Side-chain swaps in a minibinder against a Nocardia terpenica carrier domain

The target is a carrier domain-containing protein from Nocardia terpenica.

Target sequence: MSDSVEPGADVVAWHITESWRRALGVPEIADDDDFFELGGNSLLVTRIVSYLRRELQVEVEMLQVFDTSCFGEFRSVVEESVARSKESAHER

Starting binder: SMSIKELKEELAELLEEYIRKVAEKGKITKKNRRIIQSIFEALNTVEETEREDLMMLISFLARLLD

Structure prediction before any mutation:
């Protein structure tokens, strides 16, 4: 099955980065940036989760931000969740 | 439905319960310190507090206590 109506990997990564950029009000996010060291708080965590659920159609939980507060690790976890979501939809 | 004030009161009650749970373990970790601090900061935020954000925070703490 080669056709896809879902965003590609570049678009997924862009949305993950955008979720932090919008929440933190910063122009760029590096892989070694920590969400809370950049001034994040739990209200901003809710906004990241809401954004990613809406834009990527993926189950992201608040605890994931606390568990992987480093951006590179967070991105990897979310990318895996998106990949699993696509795999489940394909198998149906 | 609950007002913003009522939601903050509920969140504060859950935060107190979470703090007691952490204290029973006798050790504050980096993760649970961040959870406590960040929710405490949310309770003191005057602007941009949305009902949906507070409901998500309440659900989050309830799951941690479960």

Every structure and binding outcome here comes from a computed prediction, and none has been measured.

With E48G, predicted engagement of the target stays about the same. The binder's Glu48 sits in a loop and hydrogen-bonds to the target's Arg47 through its backbone. Glycine keeps that bond, which probably explains why the acidic side chain is dispensable. The starting design remains the baseline.

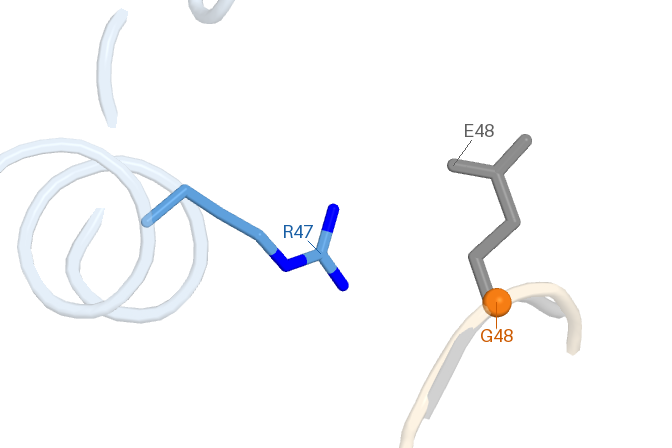
E48G beside the target's Arg47, with the old side chain in gray, the new one in orange and the target in blue. Dashes in these pictures mark polar contacts in a single prediction; some don't hold up in repeat predictions, and the text doesn't count them.

For binding to the target, T45S is predicted to be roughly neutral. Thr45, in a binder loop, only grazes the target's Leu43, and serine, one methyl group smaller, makes no consistent contact. There seems to be little to lose here, and the swap is not kept.

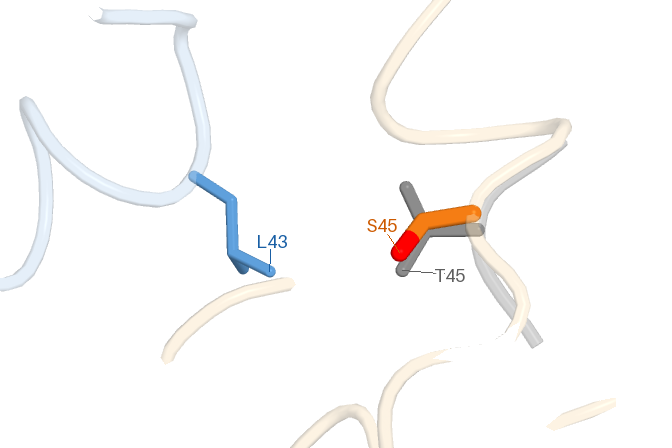
T45S near the target's Leu43.

The D53I and M56V pair is predicted to leave this binder far less able to bind. Both positions are in the binder's helix 3. Asp53 rests against the target's Leu43 and Thr46, hydrogen-bonds to Thr46 and forms a salt bridge with Arg47, while the binder's Met56 reaches the target's Thr46, Val49 and Met62. The mutant has no reliable docking arrangement. Losing the charge or shortening the methionine could each be responsible, and both swaps are dropped.

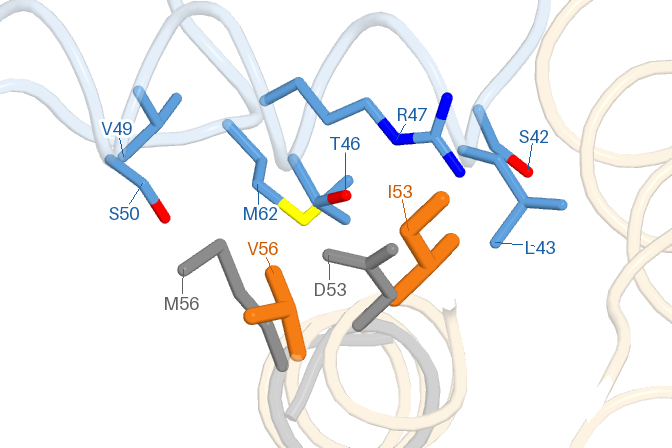
D53I and M56V laid onto the earlier pose, with the target's Leu43, Thr46, Arg47, Val49 and Met62.

L57I is expected to strengthen the complex greatly. In helix 3 of the binder, leucine and isoleucine both lie against the target's Ser42, Thr46 and Met62, and the binder's Ser38 now also meets the target's Phe66. Isoleucine has the same volume but branches closer to the backbone, so it may seat the helices better, although the contacts hardly explain so large a gain. This mutant becomes the baseline.

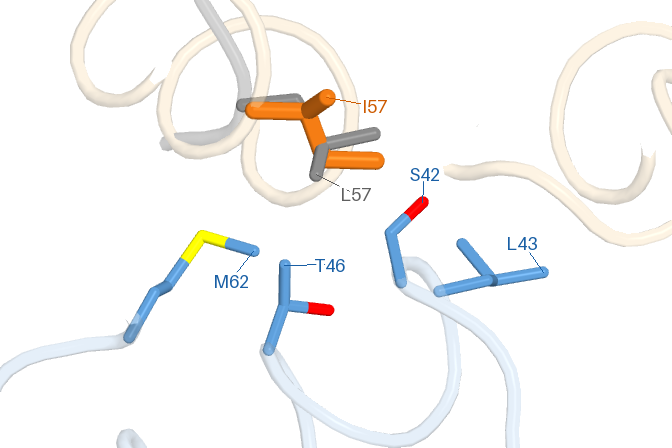
L57I among the target's Ser42, Leu43, Thr46 and Met62.

With E41Q and D53E together, modelled engagement of the target intensifies. In the binder's helix 2, Glu41 only brushes the target's Gly40 and Asn41, whereas the neutral glutamine settles against Asn41. The binder's Glu53 stays against the target's Leu43 and Thr46 but gives up the aspartate's hydrogen bond to Thr46. The binder's Ala42 also gains contact with the target's Leu43. Closer packing may outweigh the lost bond, but neither swap can be credited alone. Both join the baseline.

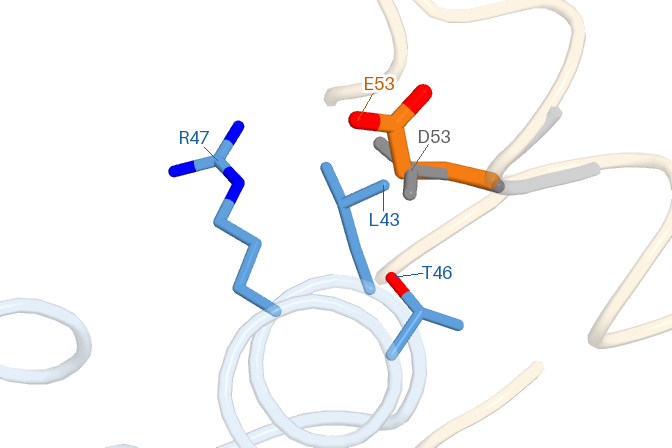
D53E beside the target's Leu43, Thr46 and Arg47.

Combining I35V with S38G is predicted to be very detrimental to binding. In the binder's helix 2, Val35 still touches the target's Phe66, as isoleucine does, and adds a backbone hydrogen bond to Ser42. The binder's Ser38 normally fits against the target's Asn41, Ser42 and Phe66 and hydrogen-bonds to Ser42, but glycine only skims the surface. The binder's Arg34 also trades its bonds to the target's Asp34 and Ser69 for backbone bonds to Phe36 and Ser42. This suggests that helix 2 shifts into a poorer position, and the pair is discarded.

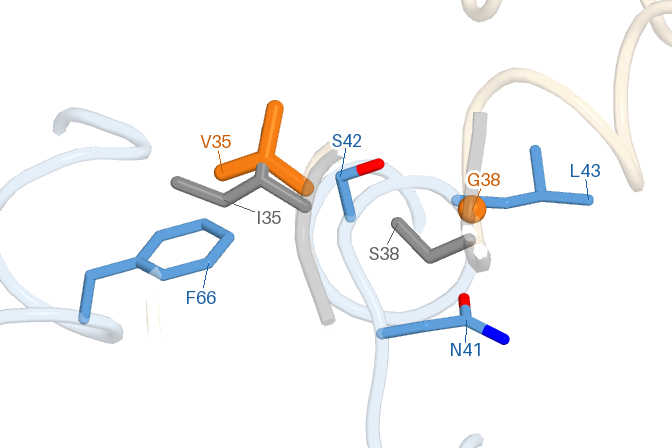
I35V and S38G, with the old binder laid onto the new pose, near the target's Asn41, Ser42, Leu43 and Phe66.

The K31R and S38L mutant is modelled as much less able to bind the target. Lys31, in the binder's helix 2, lies against the target's Phe66 and pairs with Asp67. No dependable pose emerges for the mutant. Arginine preserves the charge, while leucine puts a bulky group where the binder's serine closely approaches the target's Ser42 backbone. Crowding is a reasonable suspicion, though the swaps are not separated, and neither is kept.

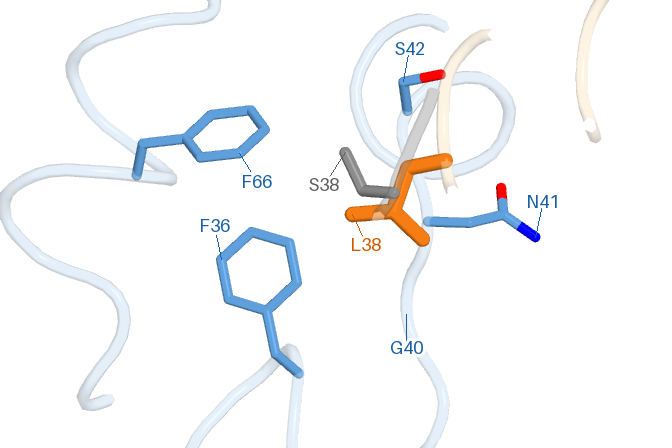
S38L among the target's Phe36, Gly40, Asn41, Ser42 and Phe66.

S38G alone is expected to weaken the complex. Glycine retains the backbone-to-backbone hydrogen bond with the target's Ser42 but loses serine's packing against Asn41, Ser42 and Phe66. The binder's Glu50 also lets go of the target's Leu43 and Arg47, and new contacts elsewhere apparently do not compensate. Serine probably fills a small space that glycine leaves empty, and glycine is also a poor helix former. The baseline keeps Ser38.

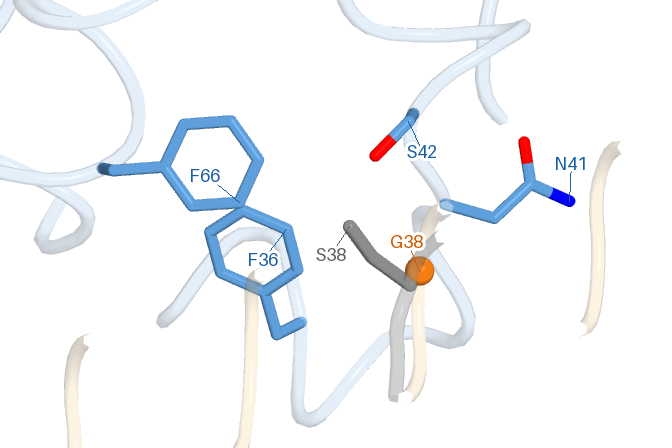
S38G with the target's Phe36, Asn41, Ser42 and Phe66.

Computed engagement of the target is essentially unchanged by K27Q. Neither lysine nor glutamine at this binder loop position makes lasting contact with the target, so the charge seems to matter little. The baseline stays as it is.

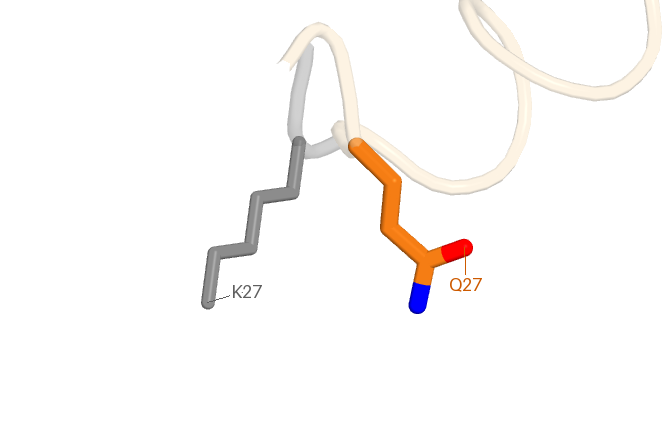
K27Q, with no target residue close enough to be drawn.

For binding, E53W is predicted to be strongly detrimental. Like the binder's Glu53, tryptophan lies against the target's Leu43 and Thr46, and it even adds a hydrogen bond to Ser42. However, the binder's Ile57 loses contact with the target's Ser42 and Thr46. The large ring may prop helix 3 away from the surface, and it removes a negative charge near the target's Arg47. Glutamate stays.

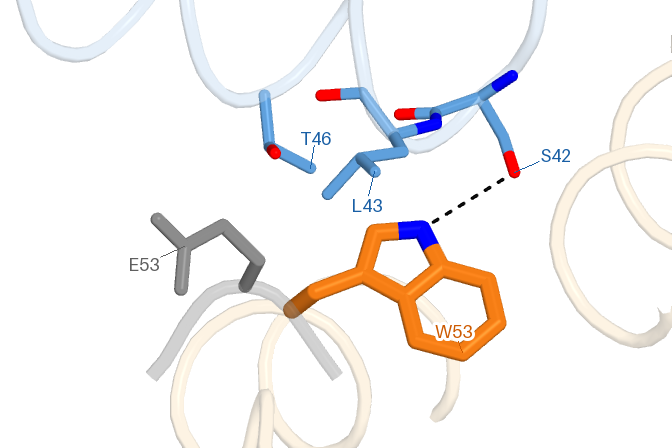
E53W beside the target's Ser42, Leu43 and Thr46.

A42L with F60L is predicted to leave the binder far less able to bind. Leu42 in the binder's helix 2 touches the target's Leu43, as alanine does. In helix 3, the binder's Phe60 spans the target's Met62, Leu63 and Phe66, but leucine misses Phe66. The binder's Ser38 loses the target's Phe66 too, along with its backbone-to-backbone bond to Ser42, although the binder's Glu53 gains a salt bridge to the target's Arg47. Added bulk at 42 or the missing ring at 60 could each disturb the fit. Neither is carried forward.

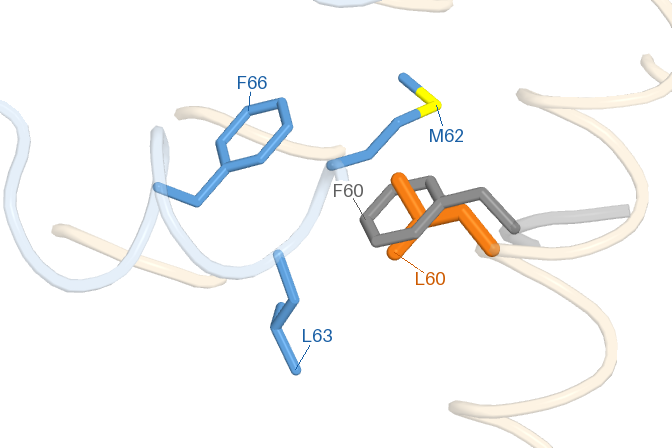
F60L against the target's Met62, Leu63 and Phe66.

M56W plus F60I is expected to weaken the complex severely. The binder's Met56 and Phe60, a helical turn apart, cover the target's largely hydrophobic patch of Thr46, Val49, Met62, Leu63 and Phe66. The mutant cannot be placed on the target with confidence. Both replacements are hydrophobic, which suggests that shape matters here as well as greasiness. The baseline is unchanged.

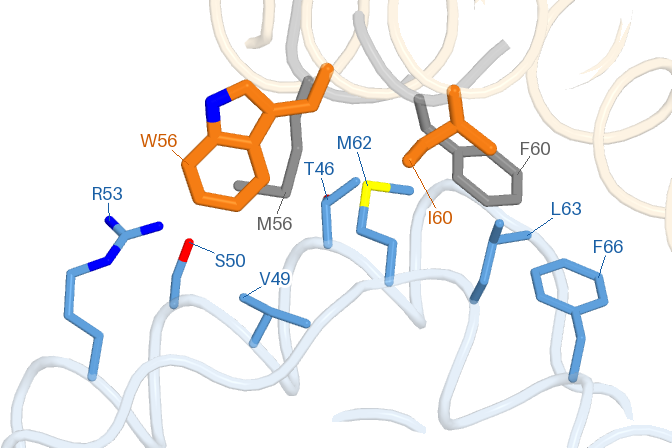
M56W and F60I with the target's Thr46, Val49, Met62, Leu63 and Phe66.

With I35V and I39T, predicted engagement of the target increases. The binder's Val35 keeps its contact with the target's Phe66. A turn along helix 2, Ile39 scarcely reaches the target's Ser42, whereas threonine hydrogen-bonds to it. The binder's Ser38 exchanges a backbone bond to that serine for a side-chain one, and its Ala42 moves against the same residue, while its Glu50 loses the target's Leu43 and Arg47. A hydroxyl plausibly suits this polar spot, but the gain belongs to the pair, which becomes the new baseline.

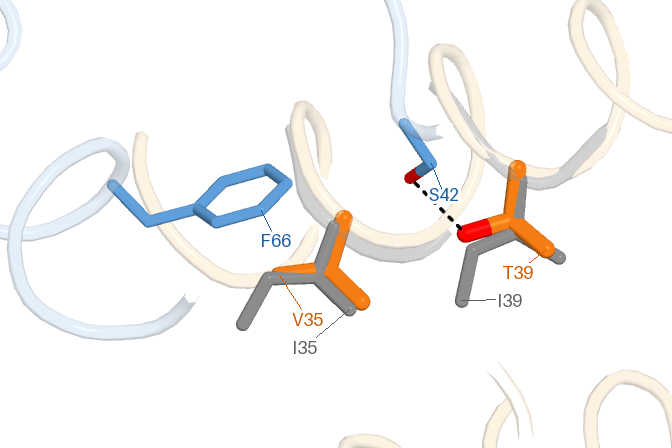
I35V and I39T beside the target's Ser42 and Phe66.

For binding to the target, R34K with I57R is computed to be highly detrimental. Arg34, in the binder's helix 2, forms salt bridges with the target's Asp34 and Glu37, lies against Phe36 and Phe66, and hydrogen-bonds to Ser69. The mutant yields no convincing pose. Lysine offers fewer hydrogen-bonding options, and arginine at 57 would push a long, charged side chain into the snug site by the target's Thr46 and Met62. Either may contribute, and both are dropped.

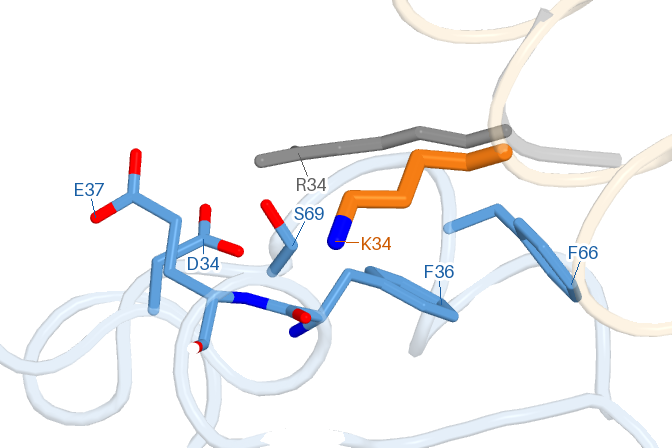
R34K laid onto the earlier pose, with the target's Asp34, Phe36, Glu37, Phe66 and Ser69.

The S38N and E53H mutant is predicted to be much less able to bind. In this baseline, the binder's Ser38 nestles among the target's Phe36, Asn41 and Phe66 and bonds to Ser42, while the binder's Glu53 forms a salt bridge with the target's Arg47. No trustworthy pose is found after the swaps. Asparagine may be too large despite being polar, and histidine cannot supply the negative charge. Neither is kept.

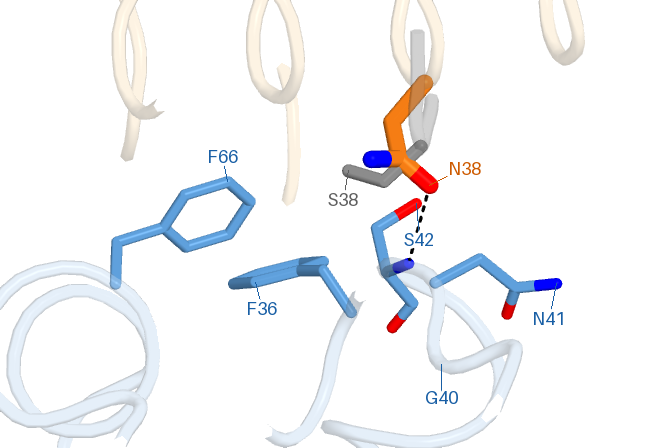
S38N among the target's Phe36, Gly40, Asn41, Ser42 and Phe66.

Q41D together with F60L is expected to weaken the complex greatly. The binder's Gln41 now only grazes the target's Gly40 and Asn41, and aspartate likewise just brushes Asn41. The binder's Leu60 reaches the target's Met62, Leu63 and Phe66, as phenylalanine does, and its Leu64 picks up the target's Leu63. Yet the binder's Ser38, Ala42 and Ile57 lose the target's Phe66, Ser42 and Met62, respectively. F60L is common to this mutant and an earlier poor one, which points to the ring without isolating it. The baseline holds.

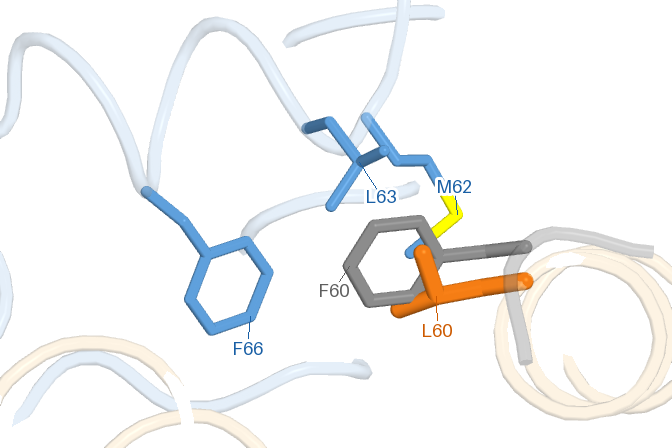
F60L beside the target's Met62, Leu63 and Phe66.

With R34K and E48N, modelled engagement of the target wanes. The binder's Lys34 keeps the salt bridge to the target's Asp34 and the packing against Phe36 and Phe66, but loses Glu37 and Ser69. In the binder's loop, Asn48 lacks the backbone bond to the target's Arg47, and neighboring Glu47 loses its salt bridge to that arginine. Thinner polar contacts at either site could explain the decline, so neither swap is singled out, and neither is kept.

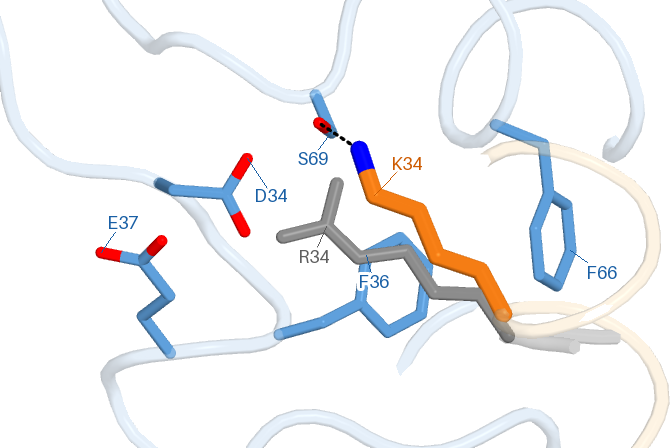
R34K with the target's Asp34, Phe36, Glu37, Phe66 and Ser69.

The best design overall carries I35V, I39T, E41Q, D53E and L57I. It is predicted to bind far better than the starting design, with a confidently modelled interface.

Final binder: SMSIKELKEELAELLEEYIRKVAEKGKITKKNRRVIQSTFQALNTVEETEREELMMIISFLARLLD

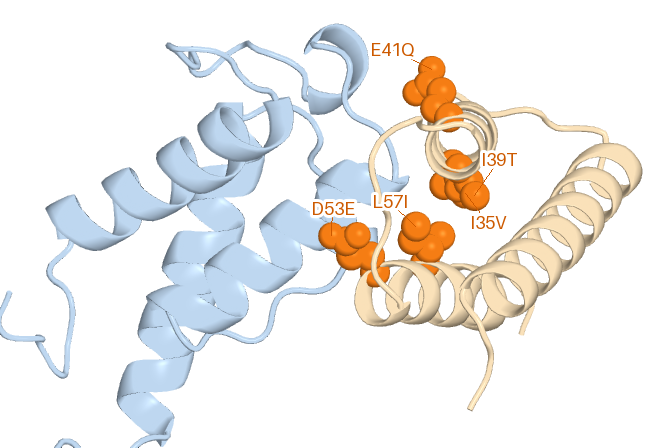
The final complex, with the target in pale blue, the binder in pale orange and the side chains that differ from the start as orange spheres.

The predictions favor a helix 3 with well-fitted hydrophobic side chains over the target's Thr46, Val49, Met62, Leu63 and Phe66. Isoleucine at binder position 57 has the clearest support. Met56 and Phe60 look worth keeping, though they are only ever changed alongside other residues. Binder position 53 does best with an acid near the target's Arg47, which the binder's Glu47 and the backbone of its residue 48 also contact.

On the binder's helix 2, the predictions favor small side chains around the target's Ser42: serine at 38, threonine at 39 and alanine at 42, with valine at 35 against the target's Phe66. The binder's Lys31 and Arg34 supply positive charge for the target's Asp67, Asp34 and Glu37, and Gln41 arrives as part of a favorable pair. Binder loop positions 27, 45 and 48 tolerate the single swaps tried. The clearest things to avoid are glycine at 38 and tryptophan at 53. On the weaker evidence of paired swaps, the predictions also disfavor extra bulk at 38 or 42, a charge at 57, and replacing the binder's Arg34, Met56 or Phe60.